# Mutating a nanobody against an Enterococcus asini flavodoxin domain-containing protein

The target is a flavodoxin domain-containing protein from Enterococcus asini: MEKVVIYATKTGTSAAVAEKIAQEQKAERYSYKEMPSLTKEQAVIYVGSIYAGQILGLEKVAKRLAAASEVTLVTVGLMAPELAETQKLRAAAIKKAQSKGDFLLGAHFSLQGSLDLDKLSFPQRTLIKAMYKQGKKNPTGELGSIVTALENFQPFEWIQVTEVLEKLSV

The starting nanobody, numbered sequentially rather than by an antibody scheme, is: EVKLVESGGGLVQPGGSLRLSCAASGFSITLAFMGWYRQTPGKQRDLVADISSGGGADYGDSVKGRFTISRDNTKNTVYLQMNSLKPEDTAVYYCAAIFALDLSDLYWGQGTQVTVSS

Predicted starting complex, target first:
């Protein structure tokens, strides 16, 4: 079974993750914008950034992914993967993408990406501060738990990719 | 595709009222932290009101007591009720959204002009 790595990225983290996976899997790597036609002799590893609560590019290419035997998803987002809110958002995004194209989902791995606060624009920072202020008013509420998780956000840890590669070899 | 479309701007006398609307498509406003910004030529966009997914609202000092931000989840729309308008409220008003689970970008509308002049 030939493996093909497809990636979609906004800031480069997902592209770097995709490159590491492609090297270890001895697979060709393509941006979702330039992906080739697929066949049932191919299995896809799709590495996508979370963007606007969606898996970047996935709905656009869902029909084309359906030609492959299986799609393994690796998502990269800012929130911790174990949060209930994260899990609900990912499930909804996958279901919506599958409504656009009937690809077969294999495993799904959620990775926590990094946030560099110095790269935020002034308006982004202002709205994030407003969100933090509101979340802290009700720390046990839904927004409060999200704000707390973001304040405890850790830098991207490459061990997450090693764990994915170990599970893919099975 | 995430889209925000502002409407409801226009010319109004001092002391008057306007109601701005921000219609969202491509996502549910229940997943987003939303704000209204305003901008005058040559200046940064200023956040004047914000609303959480749960409906909590906050305001900038210059508009508190005069402006009310609200949401209608069934219409996927956020509103800004602007009362007791002053000439210094003249600006382009922008709706913005950020997802709590994805903080990499703000999503903006095209803006709607509000002019307060006698």
């Amino acid at each position: 079974m030939e493996k093909v790595v497809i990636y979609a990225t906004k800031t480069g983290t997902s592209a770097a993750v995709a490159e590491k996976i492609a090297q270890e899997q001895k697979a060709e790597r393509y941006s979702y914008k330039e992906m080739p036609s697929l066949t049932k002799e191919q299995a896809v590893i799709y590495v996508g950034s979370i963007y606007a609560g969606q898996i970047l590019g996935l709905e656009k290419v869902a029909k084309r992914l359906a030609a492959a035997s299986e799609v393994t998803l690796v998502t990269v987002g800012l929130m911790a993967p174990e949060l209930a809110e994260t899990q609900k958002l990912r499930a909804a995004a996958i279901k919506k993408a599958q409504s656009k194209g009937d690809f077969l989902l294999g495993a799904h791995f959620s990775l926590q990406g990094s946030l560099d606060l110095d790269k935020l624009s002034f308006p982004q920072r202002t709205l994030i501060k407003a969100m933090y202020k509101q979340g802290k008013k009700n720390p046990t509420g839904e927004l409060g738990s999200i704000v707390t998780a973001l304040e405890n956000f850790q830098p991207f840890e490459w061990i997450q990719v090693t764990e994915v590669l170990e599970k893919l070899s099975v | 595709e995430v889209k925000l479309v502002e409407s409801g701007g226009g010319l109004v006398q001092p002391g008057g009222s306007l109601r701005l609307s921000c219609a969202a498509s491509g996502f549910s406003i229940t997943l987003a932290f939303m704000g209204w910004y305003r901008q005058t030529p040559g200046k940064q966009r200023d956040l004047v009101a914000d609303i959480s997914s749960g409906g909590g609202a906050d305001y900038g000092d210059s508009v508190k007591g005069r402006f009310t931000i609200s949401r209608d989840n069934t219409k996927n729309t956020v509103y800004l009720q602007m009362n007791s308008l002053k000439p210094e409220d003249t600006a382009v008003y922008y709706c913005a959204a950020i997802f709590a689970l994805d903080l990499s970008d703000l999503y903006w509308g095209q803006g709607t002009q509000v002019t307060v002049s006698s």

Nothing here is measured; all structures and effects on binding are computed predictions.

## Step 1: A100L+S104D+D105E

In CDR3, Ala100 contacts target Ile146, the Ser104 backbone hydrogen-bonds to target Gln124, and Asp105 rests on target Tyr51. In essence, the mutations move predicted binding nowhere, and the starting design remains the reference, the best design so far. Asp104 reaches target Thr11 and Glu105 pairs with target Lys10, but Leu100 sits loosely, perhaps offsetting these gains.

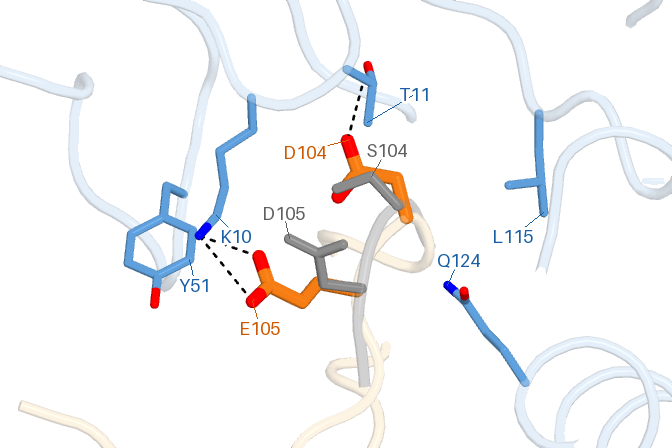
S104D+D105E near target Lys10, Thr11 and Gln124, with old side chains gray, new ones orange and target residues blue. In every panel, a dashed line is a polar contact in that particular model; only those that persist from model to model count as bonds in the text.

## Step 2: F33M+F99L+D105S

Phe33 in CDR1 lies against target Leu127, Ala130, Met131, Gln134 and Leu143, while Phe99 and Asp105 in CDR3 touch target Ala52 and Tyr51. The variant is expected to bind far more weakly than the reference. It cannot be placed reliably, possibly because it lacks the flat packing surfaces of both rings.

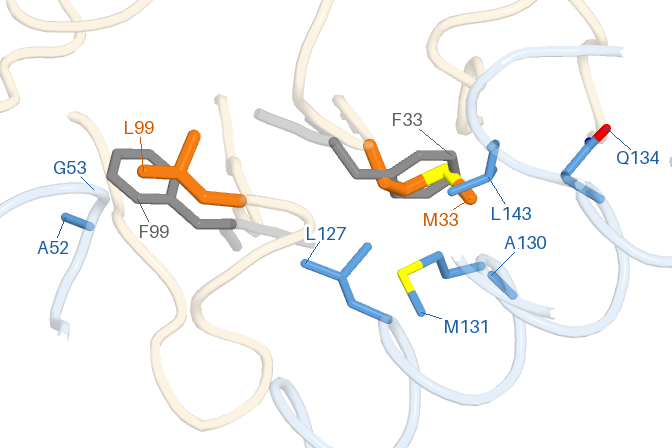
F33M+F99L with target Ala52, Leu127 and Met131.

## Step 3: L101T+D102E+Y107T

In CDR3, Leu101 contacts target Met79, Glu85 and Leu89, while Asp102 and Tyr107 engage target Tyr51 and Ala52. Against the reference, binding is predicted to be about unchanged, and the mutations are dropped. Glu102 bonds to the backbone of target Ala52 and Gly53, and Thr107 to target Tyr51, but Thr101 makes little contact, suggesting an even trade.

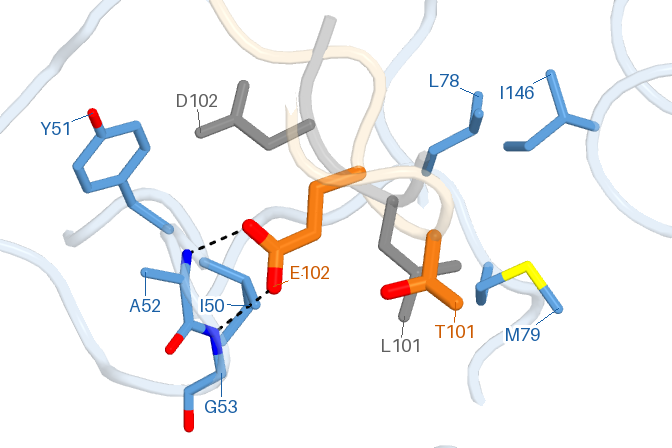
L101T+D102E with target Tyr51, Ala52 and Met79.

## Step 4: A100L+L101E+D102N

Ala100 and Leu101 lie against target Ile146 and Met79, and Asp102 bonds to the backbone of target Tyr51 and Ala52. The mutations push predicted binding upward, giving a new reference.

Glu101 forms a salt bridge with target Arg90 and hydrogen bonds to the backbone of target Leu78 and Met79. Leu100 adds packing on target Met79, while Asn102 loses the backbone bonds. Glutamate probably satisfies polar groups that leucine cannot, although its contribution is not isolated.

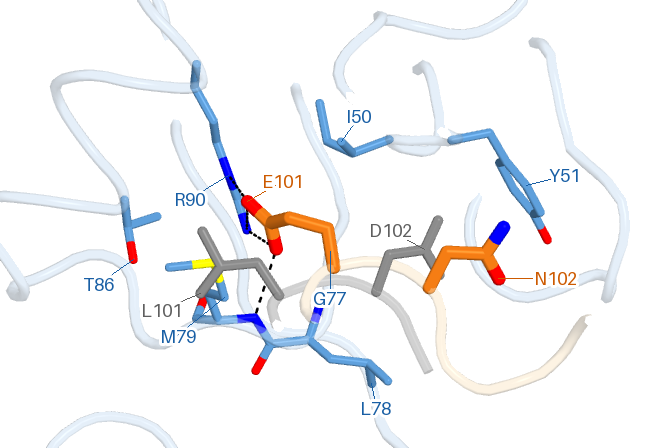
L101E+D102N with target Tyr51, Leu78, Met79 and Arg90.

## Step 5: G35L+E101H+N102Y

Gly35 in CDR1 grazes target Leu127, Glu101 pairs with target Arg90, and Asn102 contacts target Tyr51. The variant is expected to show far weaker binding than the reference. No dependable pose emerges; the lost charge and the added bulk are both plausible causes.

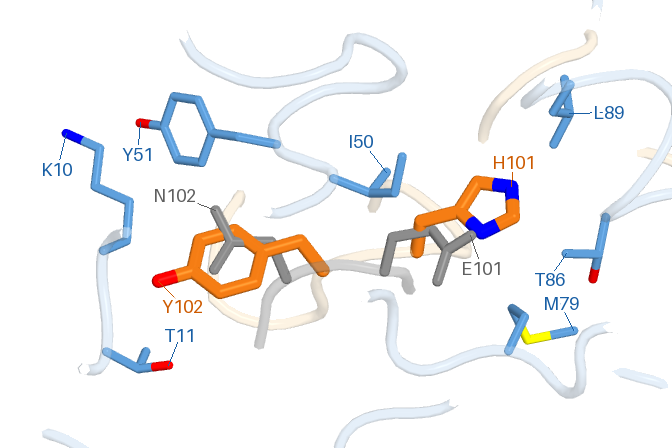
E101H+N102Y with target Ile50, Tyr51 and Met79.

## Step 6: G56A+I98L+F99W

The Gly56 backbone in CDR2 bonds to target Gln134. In CDR3, Ile98 contacts target Leu127 and Ile128, and Phe99 target Ala52. Against the reference, the mutations are predicted to make a poorer binder. All three positions keep their partners, so the contacts do not explain the decline.

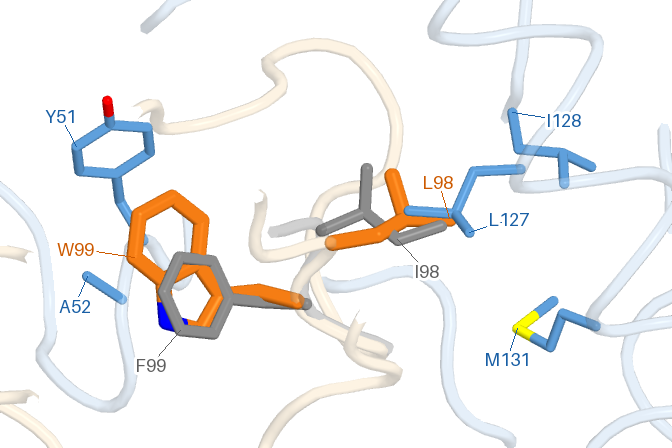
I98L+F99W with target Ala52, Leu127 and Ile128.

## Step 7: I29F+E101F+N102D

Ile29 in CDR1 has no stable target contact, whereas Glu101 engages target Leu78, Met79 and Arg90, and Asn102 target Tyr51. The combination pushes modelled binding downward. Phe101 lies on target Met79, Glu85 and Leu89, as the original leucine did, and Leu100 leaves target Met79. Nonpolar packing here seems a poor substitute for glutamate's polar bonds.

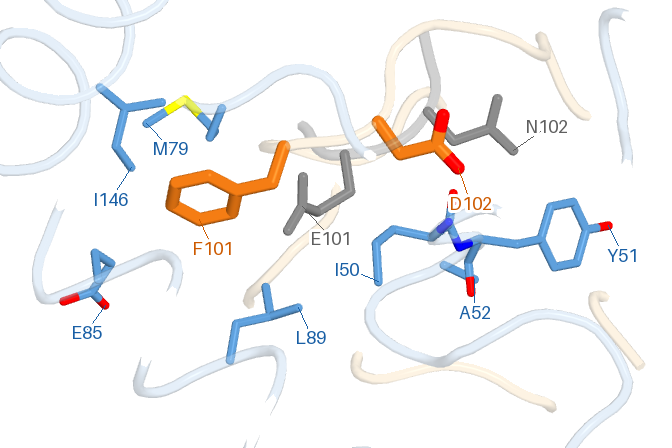
E101F+N102D with target Ile50, Met79, Glu85 and Leu89.

## Step 8: F99P+L106V+Y107F

In CDR3, Phe99 contacts target Ala52, Leu106 covers target Pro123 and Gln124, and Tyr107 skims target Lys10 and Tyr51. The variant is expected to bind much more weakly than the reference. The new residues all touch the target, but framework Tyr37 loses its bond to target Pro123, and framework Leu47 leaves target Thr126 and Leu127. Proline may reshape CDR3 and shift the framework.

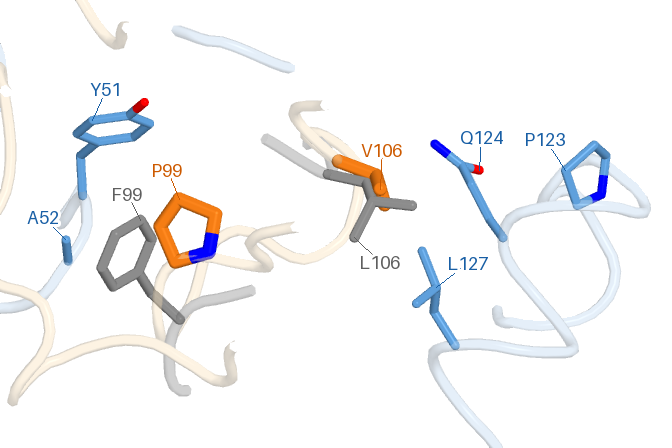
F99P+L106V with target Ala52, Gln124 and Leu127.

## Step 9: F33N+I98Y+E101L

Phe33 and Ile98 share target Leu127, and Glu101 pairs with target Arg90. Relative to the reference, the mutations are predicted to leave a far poorer binder. The pose is uncertain, plausibly because hydrophobic packing and a charged anchor are disturbed together.

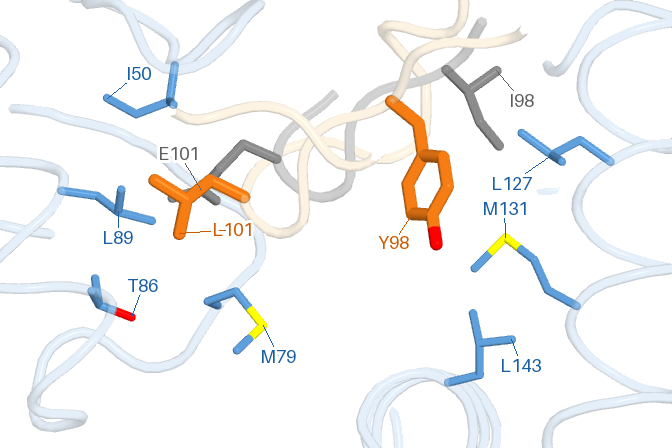
I98Y+E101L with target Met79, Leu127 and Met131.

## Step 10: S104D+D105E

The Ser104 backbone bonds to target Gln124, and Asp105 now forms a salt bridge with target Lys10. The pair raises predicted binding and is carried forward.

Both interactions persist, while Asp104 adds packing on target Thr11 and Tyr51 and a hydrogen bond to the latter. Binder Asn102 also gains a bond to the target Ala52 backbone. The same pair accompanies a neutral result in step 1, so its value may depend on binder positions 101 and 102.

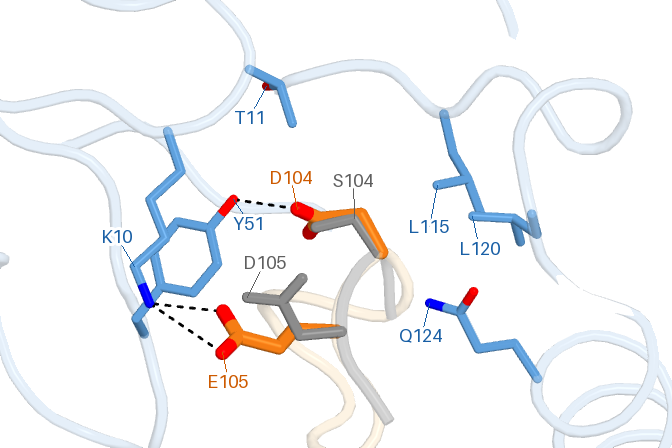
S104D+D105E with target Lys10, Thr11 and Tyr51.

## Step 11: F99T+N102P+E105N

Phe99 and Asn102 both engage target Ala52, and Glu105 pairs with target Lys10. The variant is expected to show far weaker binding than the reference. Pro102 lacks the hydrogen bond to target Ala52, Asn105 loses the salt bridge, and Glu101 gives up its backbone-to-backbone bond with target Leu78. Lost charge and a constrained loop may both contribute.

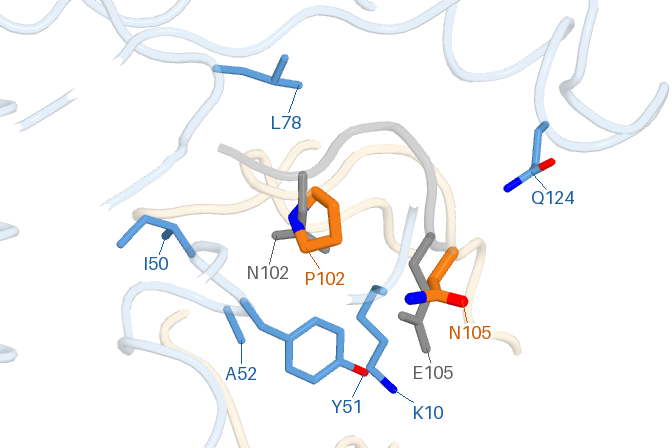
N102P+E105N with target Lys10, Tyr51 and Ala52.

## Step 12: L31I+A57N+L106I

Leu31 in CDR1 contacts target Leu89, Ala57 in CDR2 grazes target Gln134, and Leu106 covers target Pro123 and Gln124. Against the reference, the mutations are predicted to make a better binder, and all are kept.

Ile31 and Asn57 touch the target only lightly, and Ile106 retains target Gln124. Framework Tyr37 gains a bond to the target Leu127 backbone, while binder Asp50 leaves target Ala130. The nanobody may sit better on this helix, but the contacts offer no clear explanation.

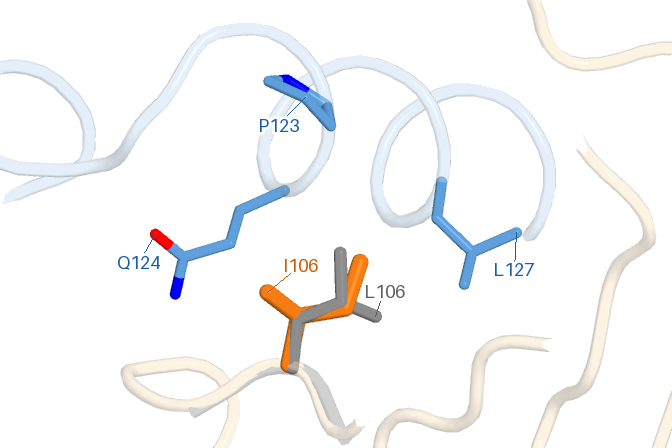
L106I with target Pro123, Gln124 and Leu127.

## Step 13: D50E+D58K+F99Y

In CDR2, Asp50 hydrogen-bonds to target Gln134 and Asp58 pairs with target Lys133 and Lys137; Phe99 contacts target Ala52. The mutations drive predicted binding sharply downward. No trustworthy pose results, though repulsion between binder Lys58 and the target lysines is a likely factor.

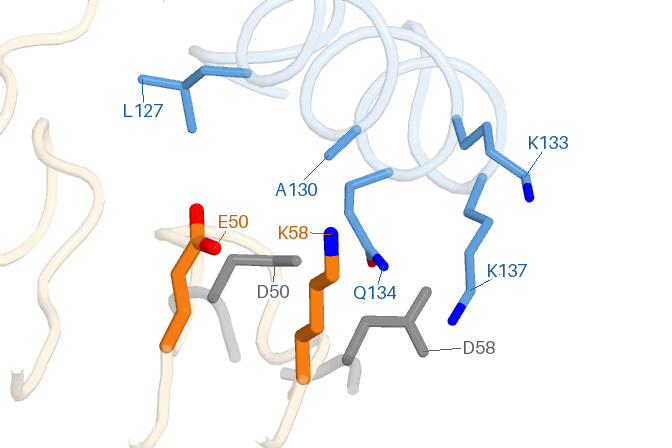
D50E+D58K with target Lys133, Gln134 and Lys137.

## Step 14: F33Y+I51N+A96I

Phe33 rests on the target helix around Met131, while Ile51 (CDR2) and Ala96 (CDR3) brush target Gln134 and Leu127. The variant is expected to bind more weakly than the reference. Tyr33 merely grazes target Glu142, Asn51 and Ile96 make no stable contact, and CDR2 loses bonds to target Gln134 and Lys137. The hydroxyl may suit this patch poorly, or the other mutations may disturb the nanobody's core.

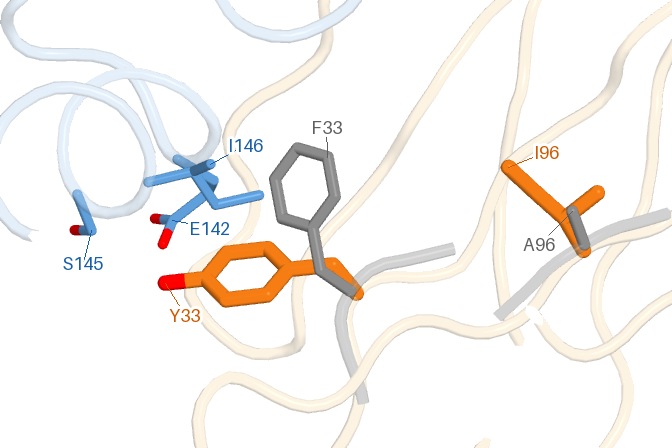
F33Y+A96I with target Glu142, Ser145 and Ile146, the old binder overlaid on the new pose.

## Step 15: D58S+I106Q

Asp58 bridges target Lys133 and Lys137, and Ile106 contacts target Gln124. Compared with the reference, the mutations are predicted to leave a much poorer binder. Gln106 adds contact with target Leu127, but Ser58 forms neither salt bridge and the Asp50 backbone releases target Gln134. As in step 13, the negative charge appears to matter.

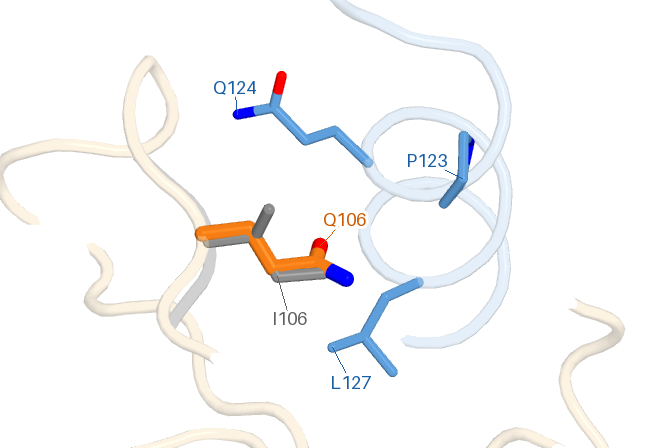
I106Q with target Pro123, Gln124 and Leu127.

## Step 16: N57A+E101D+N102D

Asn57 skims target Gln134 and Lys137, Glu101 engages target Gly77 through Met79 and Arg90, and Asn102 target Tyr51 and Ala52. The mutations push computed binding far downward. Asp101 keeps the polar bonds but leaves target Gly77, Asp102 trades target Tyr51 for a salt bridge with target Lys10, and binder Tyr37 loses its bond to target Leu127. These modest changes hardly explain the drop; shorter reach or crowded negative charges in CDR3 may contribute.

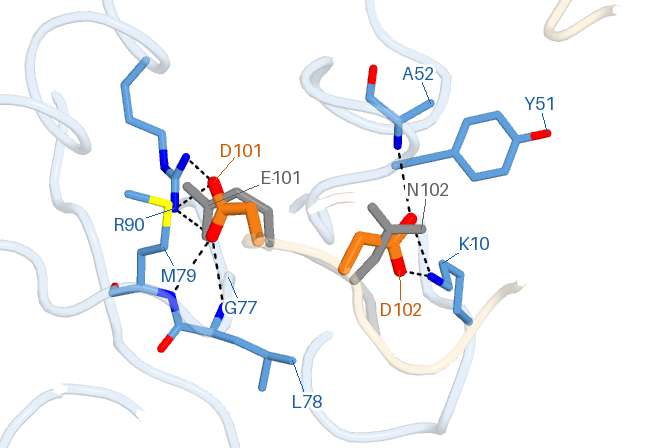
E101D+N102D with target Lys10, Gly77 and Arg90.

## Step 17: G26N+F33W+A97F

The Gly26 backbone in CDR1 bonds to target Gln54, Phe33 covers the target helix, and Ala97 in CDR3 grazes target Leu127. The variant is expected to show far weaker binding than the reference. Asn26 loses the bond, Phe97 finds no steady partner, and Trp33 exchanges target Ala130 for Leu143. CDR2 loses bonds to target Gln134 and Lys137, suggesting that the added bulk displaces it.

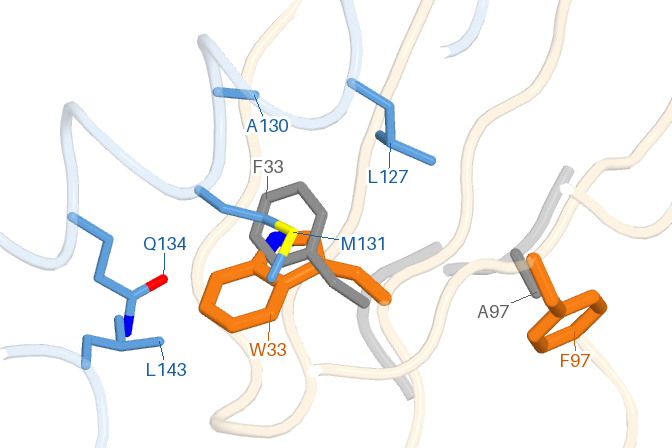
F33W+A97F with target Leu127, Ala130 and Gln134.

## The resulting design

The best design combines steps 4, 10 and 12 and is predicted to bind far better than the start: EVKLVESGGGLVQPGGSLRLSCAASGFSITIAFMGWYRQTPGKQRDLVADISSGGGNDYGDSVKGRFTISRDNTKNTVYLQMNSLKPEDTAVYYCAAIFLENLDEIYWGQGTQVTVSS

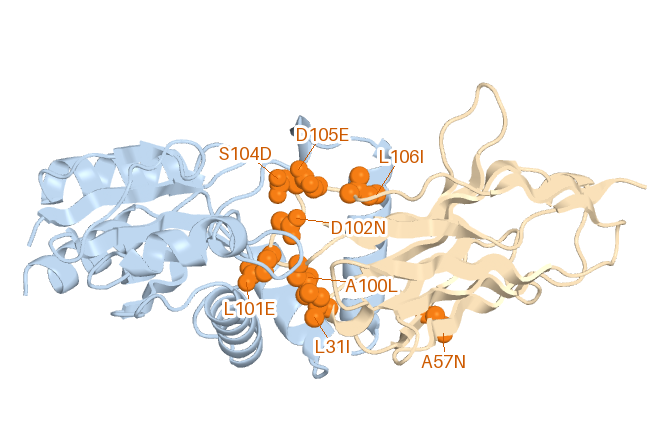
The final complex, with the target pale blue, the binder pale orange and mutated side chains as orange spheres.

## What the predictions favor

The predictions favor a CDR3 with precisely placed acids: Glu101 at target Arg90 and the Leu78 and Met79 backbone, Asp104 at target Thr11 and Tyr51, and Glu105 at target Lys10, with neutral Asn102 among them. Hydrophobic Phe33, Ile98, Leu100 and Leu103 cover the target surface around Leu127 and Met131, and Phe99 rests on target Ala52. In CDR2, Asp50 and Gly56 hydrogen-bond to target Gln134, and acidic Asp58 meets target Lys133 and Lys137. Framework Tyr37, Leu47 and Trp108 support the target helix from Pro123 to Leu127.

Because the mutations come in groups, individual preferences remain inferences. The predictions disfavor variants that replace binder Phe33 or Phe99, remove the charge of Asp58, shorten or neutralize Glu101, place proline at 99 or 102, or enlarge the small residues at 35, 96 and 97.